# Substitutions in a nanobody against a winged helix-turn-helix protein

The target is a winged helix-turn-helix DNA-binding protein from Bacteroidales.

Target sequence: MNYNANVGNDVGNDMNDREMQLINLIRKEPKITAKDIANILNLSKRQCERIIADLKNKGMLSRRGTNRTGYWKVEDL

Starting nanobody, numbered sequentially: QVQLQESGGGLVQAGGSLRLTCALSERAASMKLLGWFRQPPGKEREFVASLATRFGITHYTDSVKGRFTISRDNAENTLYLQMNSLKTEDTAVYYCAAADSYRMTSVEAMDYWGQGTQVTVSS

The predicted pose of the binder on its target:
């Protein structure tokens, strides 16, 4: 498959590139912390929080468990 | 225990290429973060490239983007730095490093260091 268009922002209906990267980290490590996500993706704390909030608002991500046993769940949709 | 050993340094002409190798103990190869750092003459140690091992995600300092590639061989417990289009400002002692954290570009976050290998780029 060839593109002439730039393979940049995925303006699809579900997720952009940063959100997809975050979801992929979580799928590999559901107990990953937001701090580690921010570090791995070279994001500020605020940027990371916005991405997480957006995914939660879309129903694609939820936080499960308690403060000490918490993990992320990627929701099927 | 955690052991890292660099090799492959040497003298190379500007525009040339060199591949650095870091032999990793099993413990070092299993750490969260592997990276390359360098200390140019008269300067402090600085970040070059890093690899988040479980995720395969890499970061590079701006001056080496497009020229340097960090990679690893899981079967041989070896970390590589392929350095292409070398410039005289790339002259430095190069160190491999490992950390049990994901602070991808931080010298201060590295827990273990190799001994270093000298790279000299002549014009």
């Amino acid at each position: 498959m060839n593109y002439n268009a730039n393979v940049g922002n995925d303006v699809g209906n579900d997720m952009n590139d940063r959100e997809m990267q975050l979801i992929n980290l979580i799928r590999k490590e559901p107990k990953i912390t937001a701090k580690d996500i921010a570090n791995i993706l070279n994001l500020s704390k605020r940027q990371c929080e916005r991405i997480i909030a957006d995914l939660k608002n879309k129903g694609m991500l939820s936080r499960r468990g308690t403060n000490r046993t918490g993990y992320w769940k990627v929701e099927d949709l | 225990q955690v052991q890292l050993q660099e090799s492959g340094g040497g003298l190379v002409q500007a525009g040339g290429s060199l591949r650095l190798t870091c032999a990793l103990s099993e413990r070092a190869a299993s750490m969260k973060l592997l990276g390359w750092f360098r200390q140019p003459p008269g300067k402090e140690r600085e970040f070059v490239a890093s690899l988040a091992t479980r995720f395969g995600i890499t970061h590079y300092t701006d001056s080496v983007k497009g020229r340097f590639t960090i990679s690893r061989d899981n079967a041989e417990n070896t970390l590589y730095l392929q350095m292409n289009s070398l410039k005289t400002e790339d002259t430095a002692v190069y160190y491999c490093a490992a950390a049990d954290s994901y602070r991808m570009t931080s010298v201060e976050a590295m827990d273990y260091w190799g001994q270093g290998t000298q790279v000299t780029v002549s014009s």

All structures and binding effects here are computed, not measured, and may be mistaken.

## Isoleucine 57 to valine, threonine 105 to alanine

Changing the binder's isoleucine 57 to valine and threonine 105 to alanine raises predicted binding. In CDR2, Val57 keeps isoleucine's contact with the target's helical Ile40 and adds Leu41, while position 105 in CDR3 makes no lasting contact either way. The binder's Ala52 also meets target Ile40, and its His59 and Phe55 backbone gain hydrogen bonds to target Asn42 and Lys28, respectively. Neither substitution can be credited alone, and the mutant becomes the running best.

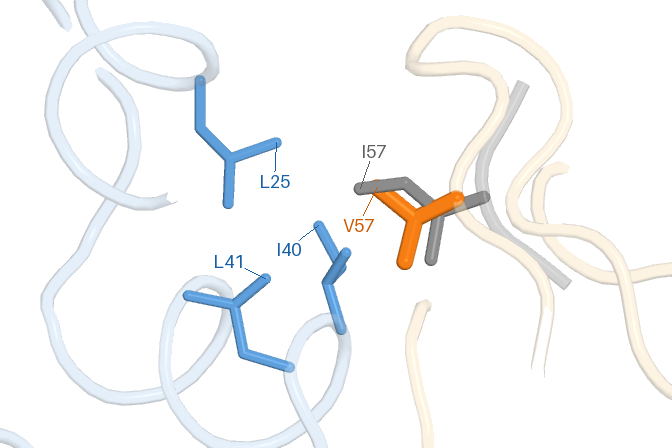
Isoleucine 57 (gray) to valine (orange), with target Leu25, Ile40 and Leu41 (blue). Throughout, dashed lines are the polar contacts of just the one model drawn; the text follows the consensus of the predictions, so the two can differ.

## Arginine 54 to leucine, valine 57 to isoleucine

Given arginine 54 to leucine and valine 57 to isoleucine, the mutant is expected to fall far short of the running best. In CDR2, Arg54 forms a hydrogen bond to the target's Lys28 backbone and a salt bridge with Glu29. Leucine's side chain can supply neither, but the mutant cannot be placed reliably, so the cause is uncertain.

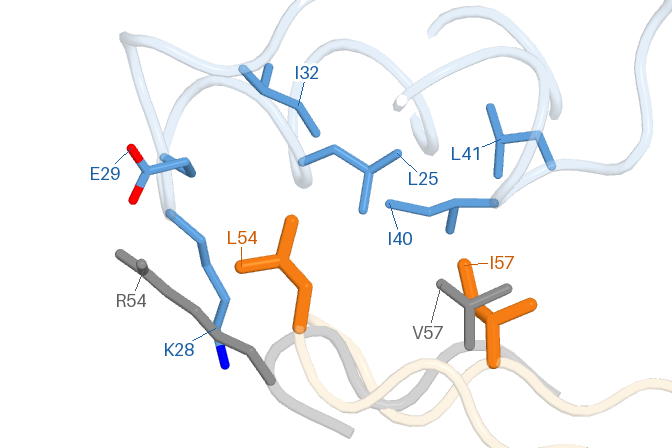
Arginine 54 to leucine and valine 57 to isoleucine, with target Lys28, Glu29, Ile40 and neighbors.

## Arginine 54 to phenylalanine

Arginine 54 to phenylalanine likely favors complex formation. The salt bridge to target Glu29 goes, as does Val57's contact with target Leu41, and the new ring lies against target Lys28. Lysine's long hydrocarbon stem can support an aromatic face, which may outweigh an exposed ion pair. This mutant becomes the running best.

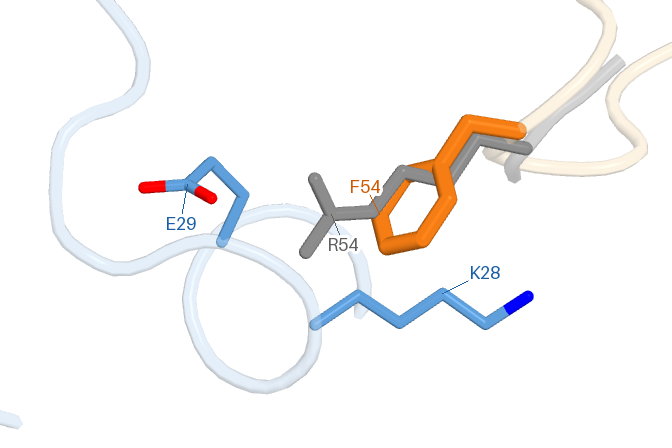
Arginine 54 to phenylalanine, with target Lys28 and Glu29.

## Phenylalanine 55 to leucine

Introducing phenylalanine 55 to leucine sharply decreases predicted affinity. In CDR2, Phe55 nestles among the target's helical Leu25, Lys28 and Ile40 and its loop residues Glu29 and Ile32. Leucine may be too small to span this patch, although the mutant's binding geometry is unresolved.

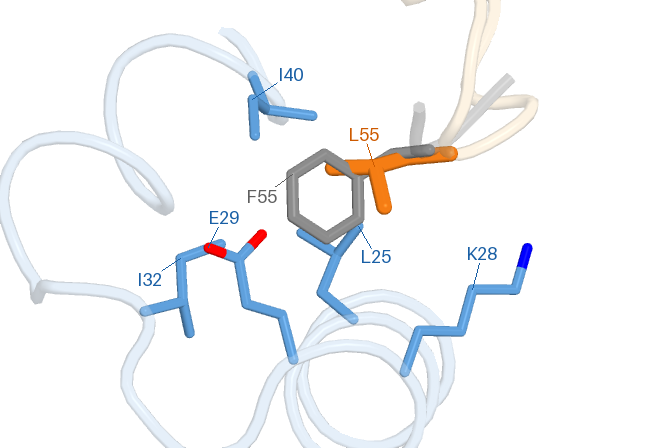
Phenylalanine 55 to leucine, with target Leu25, Lys28, Glu29, Ile32 and Ile40.

## Phenylalanine 54 to isoleucine, phenylalanine 55 to tyrosine

With phenylalanine 54 to isoleucine and phenylalanine 55 to tyrosine, predicted binding drops steeply. One substitution removes the ring beside target Lys28, and the other brings a hydroxyl to a largely nonpolar patch. No dependable arrangement emerges to separate their effects.

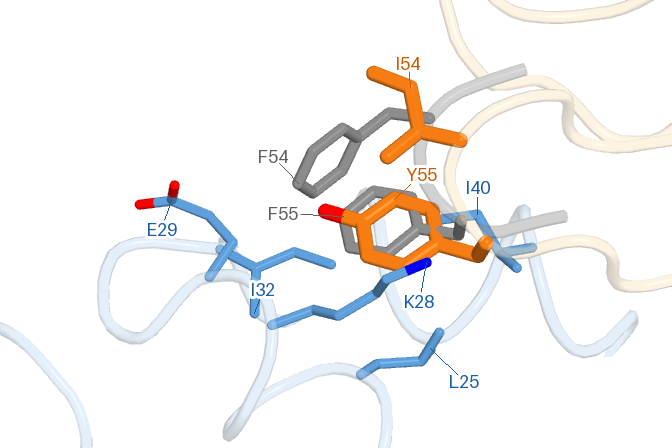
Phenylalanine 54 to isoleucine and phenylalanine 55 to tyrosine, with target Leu25, Lys28, Glu29, Ile32 and Ile40.

## Histidine 59 to valine

Given histidine 59 to valine, the mutant is expected to bind far more weakly than the running best. Valine preserves this CDR2 position's contacts with target Leu41 and Asn42 but loses histidine's hydrogen bond to the backbone of target Ile40. That polar anchor appears to matter more than contact alone.

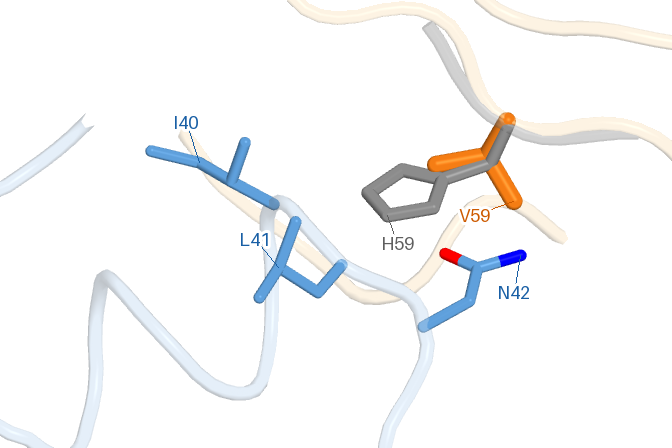
Histidine 59 to valine, with target Ile40, Leu41 and Asn42 and the old binder laid onto the new pose.

## Phenylalanine 55 to tyrosine, tyrosine 102 to lysine

Phenylalanine 55 to tyrosine with tyrosine 102 to lysine likely disfavors complex formation. Tyr55 keeps much of the nonpolar contact and hydrogen-bonds to target Glu29. In CDR3, Lys102 forms salt bridges with target Glu29 and Asp36, but gives up tyrosine's contact with Ile40 and backbone hydrogen bond to Asn39. The binder's Ala52 and Met104 also lose contacts. The added polar interactions apparently fail to repay these losses.

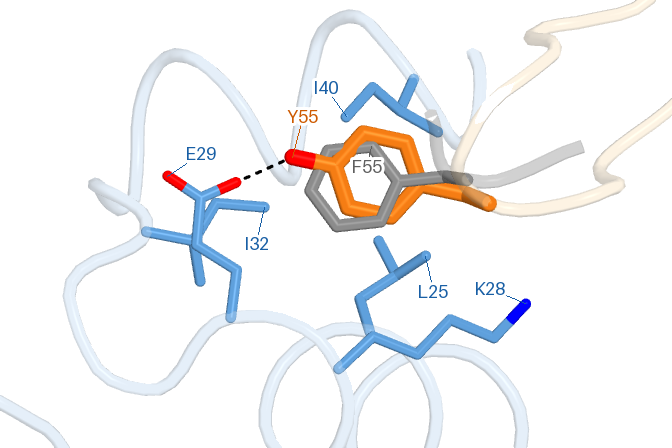
Phenylalanine 55 to tyrosine, with target Leu25, Lys28, Glu29, Ile32 and Ile40.

## Phenylalanine 54 to leucine

Introducing phenylalanine 54 to leucine greatly lowers predicted affinity. The ring's contact with target Lys28 has no clear replacement, since the mutant's position on the target is uncertain. Hydrophobicity alone seems insufficient here.

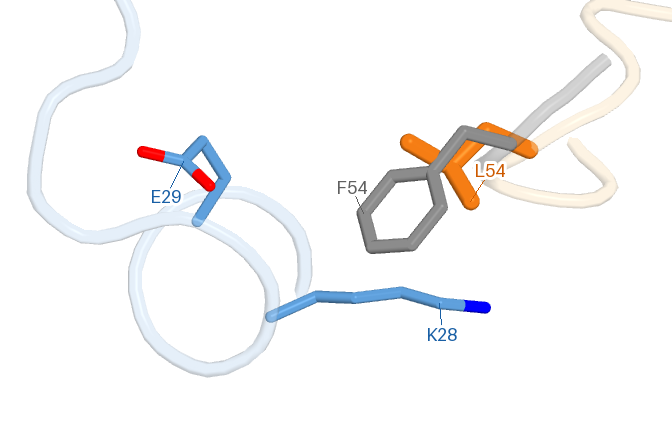
Phenylalanine 54 to leucine, with target Lys28 and Glu29.

## Phenylalanine 54 to alanine

If phenylalanine 54 is changed to alanine, modelled binding falls a long way. Ala54 makes a backbone hydrogen bond to target Lys28, but its methyl group does not reproduce the ring's contact. Side-chain reach probably matters.

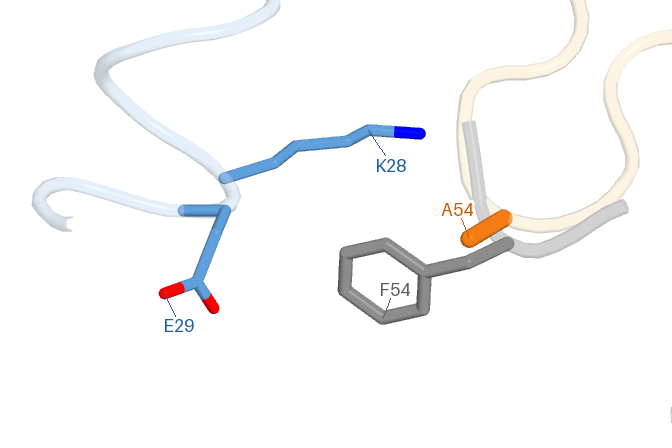
Phenylalanine 54 to alanine, with target Lys28 and Glu29.

## Methionine 104 to proline

Given methionine 104 to proline, the mutant is expected to roughly equal the running best. This CDR3 position trades contacts with target Asn42 and Leu43 for one with Asn39, while the binder's Ala52 leaves target Ile40. The exchange may simply balance out, and methionine is retained.

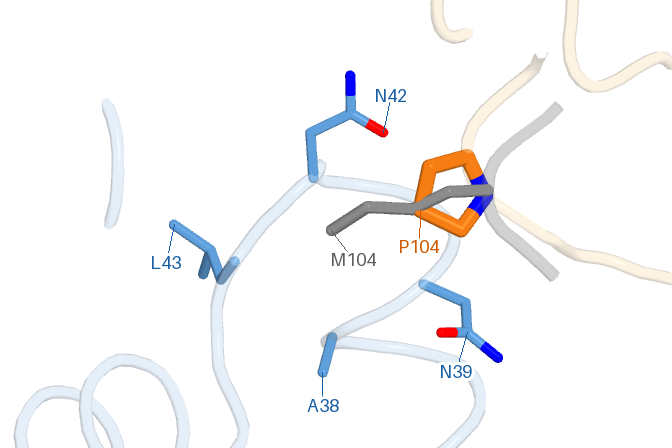
Methionine 104 to proline, with target Ala38, Asn39, Asn42 and Leu43.

## Valine 57 to phenylalanine, tyrosine 102 to tryptophan

Valine 57 to phenylalanine with tyrosine 102 to tryptophan is likely to disfavor complex formation strongly. Both original residues touch target Ile40, so enlarging them together could crowd that helix. Without a trustworthy model of the complex, this remains conjecture.

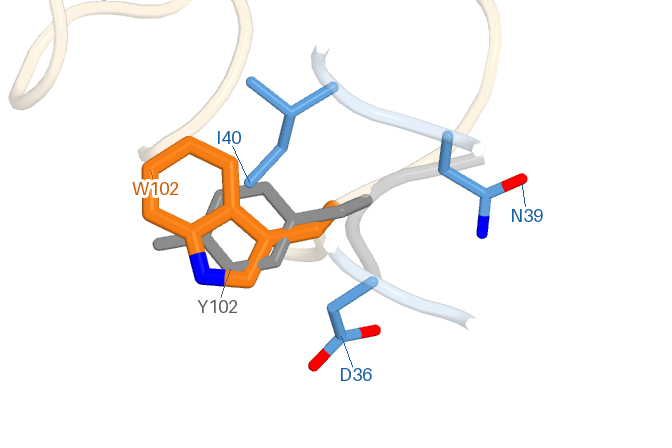
Tyrosine 102 to tryptophan, with target Asp36, Asn39 and Ile40.

## Phenylalanine 55 to asparagine, tyrosine 102 to asparagine

Introducing phenylalanine 55 to asparagine and tyrosine 102 to asparagine severely reduces predicted affinity. Small amides replace two rings that rest against target Ile40, plausibly leaving nonpolar surface uncovered. The mutant settles into no reliable orientation.

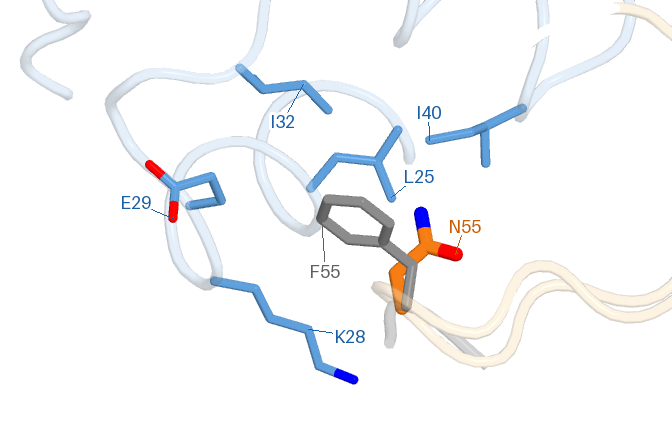
Phenylalanine 55 to asparagine, laid onto the earlier design's pose, with target Leu25, Lys28, Glu29, Ile32 and Ile40.

## Valine 57 to isoleucine, arginine 103 to aspartate

With valine 57 to isoleucine and arginine 103 to aspartate, predicted binding goes down. Ile57 adds target Leu25 to its Ile40 contact, while position 103 in CDR3 only grazes target Asn39 with either charge. Elsewhere, the binder's Ala52 and Met104 lose contacts, and Tyr102 loses its backbone hydrogen bond. A small shift across the interface may be responsible, but either substitution could cause it.

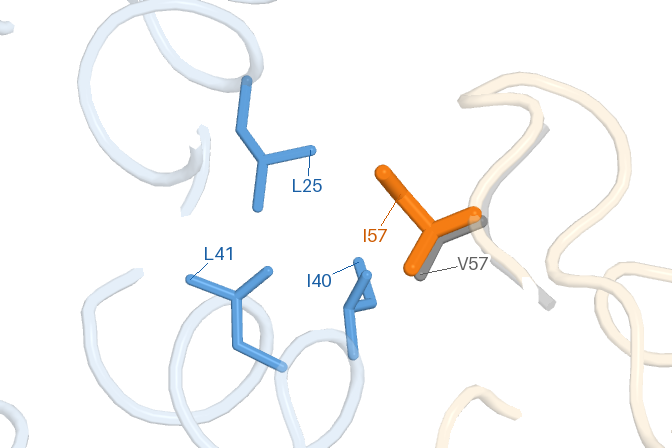
Valine 57 to isoleucine, with target Leu25, Ile40 and Leu41.

## Phenylalanine 54 to tyrosine, tyrosine 102 to serine

Given phenylalanine 54 to tyrosine and tyrosine 102 to serine, the mutant is expected to trail the running best by a wide margin. Position 54 stays aromatic, but serine removes the ring lying against target Asp36 and Ile40. The geometry is unresolved, and tyrosine at 54 cannot be judged separately.

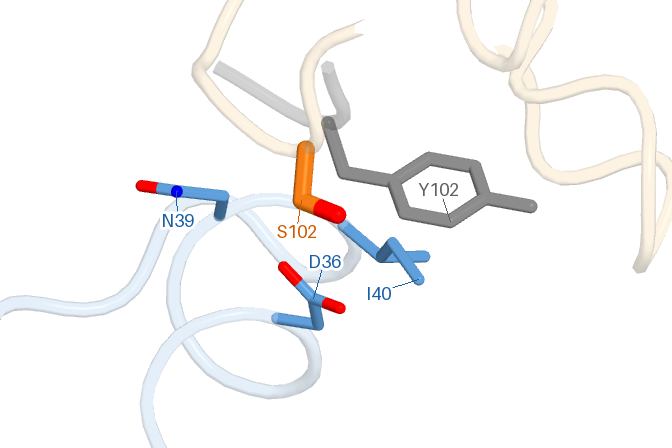
Tyrosine 102 to serine, laid onto the earlier design's pose, with target Asp36, Asn39 and Ile40.

## Phenylalanine 54 to threonine

Phenylalanine 54 to threonine likely makes complex formation much less favorable. Threonine only brushes target Lys28, again suggesting that a short side chain cannot cover the lysine as the ring does.

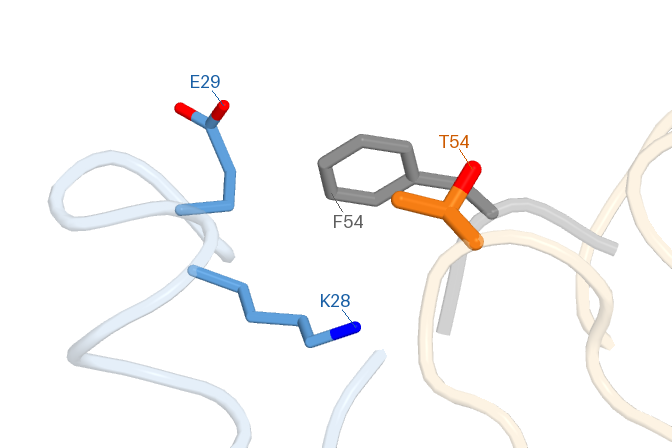
Phenylalanine 54 to threonine, with target Lys28 and Glu29.

## Leucine 33 to valine, alanine 105 to leucine

Introducing leucine 33 to valine and alanine 105 to leucine increases predicted affinity. Position 33 in CDR1 has no persistent target contact in either form, whereas Leu105 newly reaches the target's loop residue Asn42. The binder's Met104 moves from Asn42 to Ile40, while Ala52's contact and Tyr102's backbone hydrogen bond lapse. Broader coverage by CDR3 may explain the gain, though Val33 could contribute indirectly. Both substitutions enter the running best.

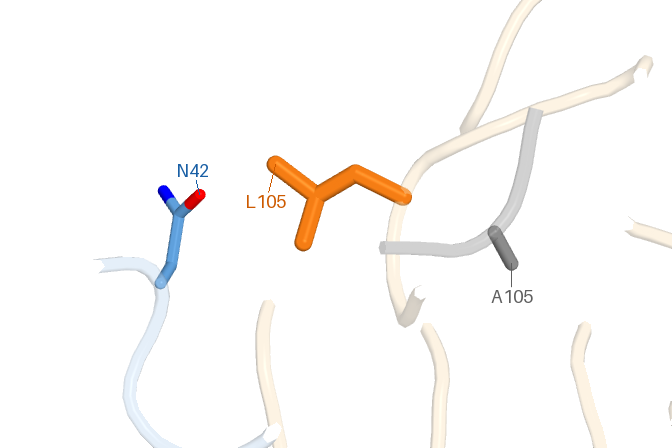
Alanine 105 to leucine, with target Asn42.

## Phenylalanine 55 to isoleucine

If phenylalanine 55 is changed to isoleucine, computed binding declines sharply. Ile55 keeps target Leu25 and makes a backbone hydrogen bond to Lys28, but no longer reaches Glu29, Ile32 or Ile40. The binder's Phe54 and His59 also lose contacts, suggesting that the ring helps seat the whole CDR2 loop.

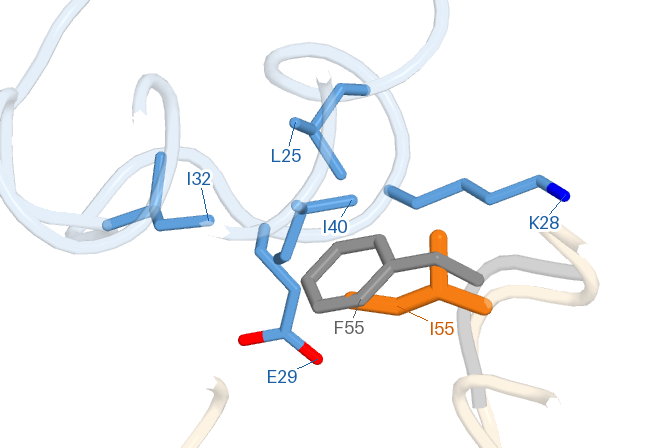
Phenylalanine 55 to isoleucine, with target Leu25, Lys28, Glu29, Ile32 and Ile40.

## Phenylalanine 54 to aspartate

Given phenylalanine 54 to aspartate, the mutant is expected to fall well below the running best. Despite its opposite charge, aspartate scarcely meets target Lys28, and the ring contact and backbone hydrogen bond are lost. Its short reach, and perhaps repulsion from target Glu29, could account for this.

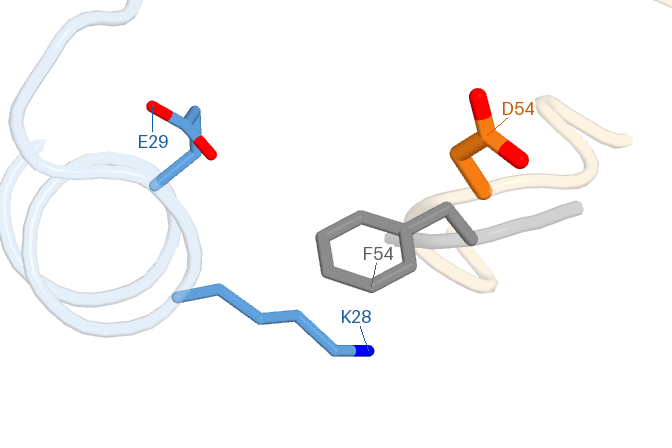
Phenylalanine 54 to aspartate, with target Lys28 and Glu29.

## The resulting design

The best design overall carries Val33, Phe54, Val57 and Leu105. It is predicted to bind far better than the starting nanobody, through a confidently modelled interface.

Final sequence: QVQLQESGGGLVQAGGSLRLTCALSERAASMKVLGWFRQPPGKEREFVASLATFFGVTHYTDSVKGRFTISRDNAENTLYLQMNSLKTEDTAVYYCAAADSYRMLSVEAMDYWGQGTQVTVSS

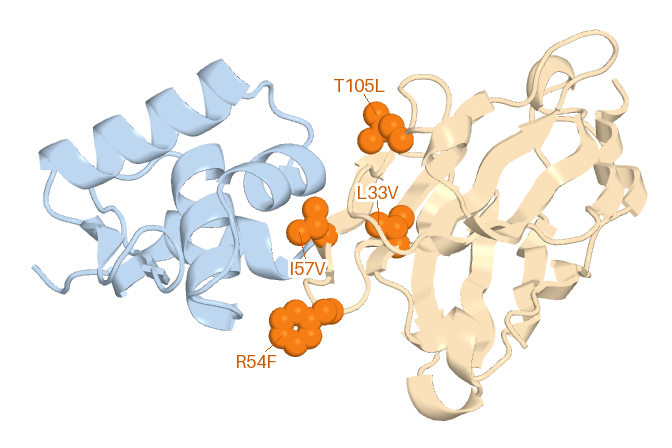
The final complex, with the target pale blue, the binder pale orange and side chains differing from the start as orange spheres.

## What this target wants from a binder

The predictions favor nonpolar coverage of the target's Ile40 and the adjoining patch of Leu25, Lys28 and Ile32, secured by hydrogen bonds to the target backbone. In the binder's CDR2, this means phenylalanine at 55 to span the patch, phenylalanine at 54 against Lys28, and histidine at 59 to bond with the Ile40 backbone. Arginine, also long and flat at its tip, is the next best choice at 54.

Compact valine at 57 and tyrosine at 102 both meet target Ile40, and leucine at 105 extends the interface to Asn42, though the evidence for all three comes from paired substitutions. Position 104 tolerates proline as well as methionine.

The predictions disfavor short or aliphatic side chains at 54, aliphatic replacements at 55, and loss of the hydrogen bond at 59. Paired changes that enlarge 57 and 102, or exchange the ring at 102 for a small polar or charged group, also fare poorly. On this surface, an added salt bridge is no assurance of stronger predicted binding.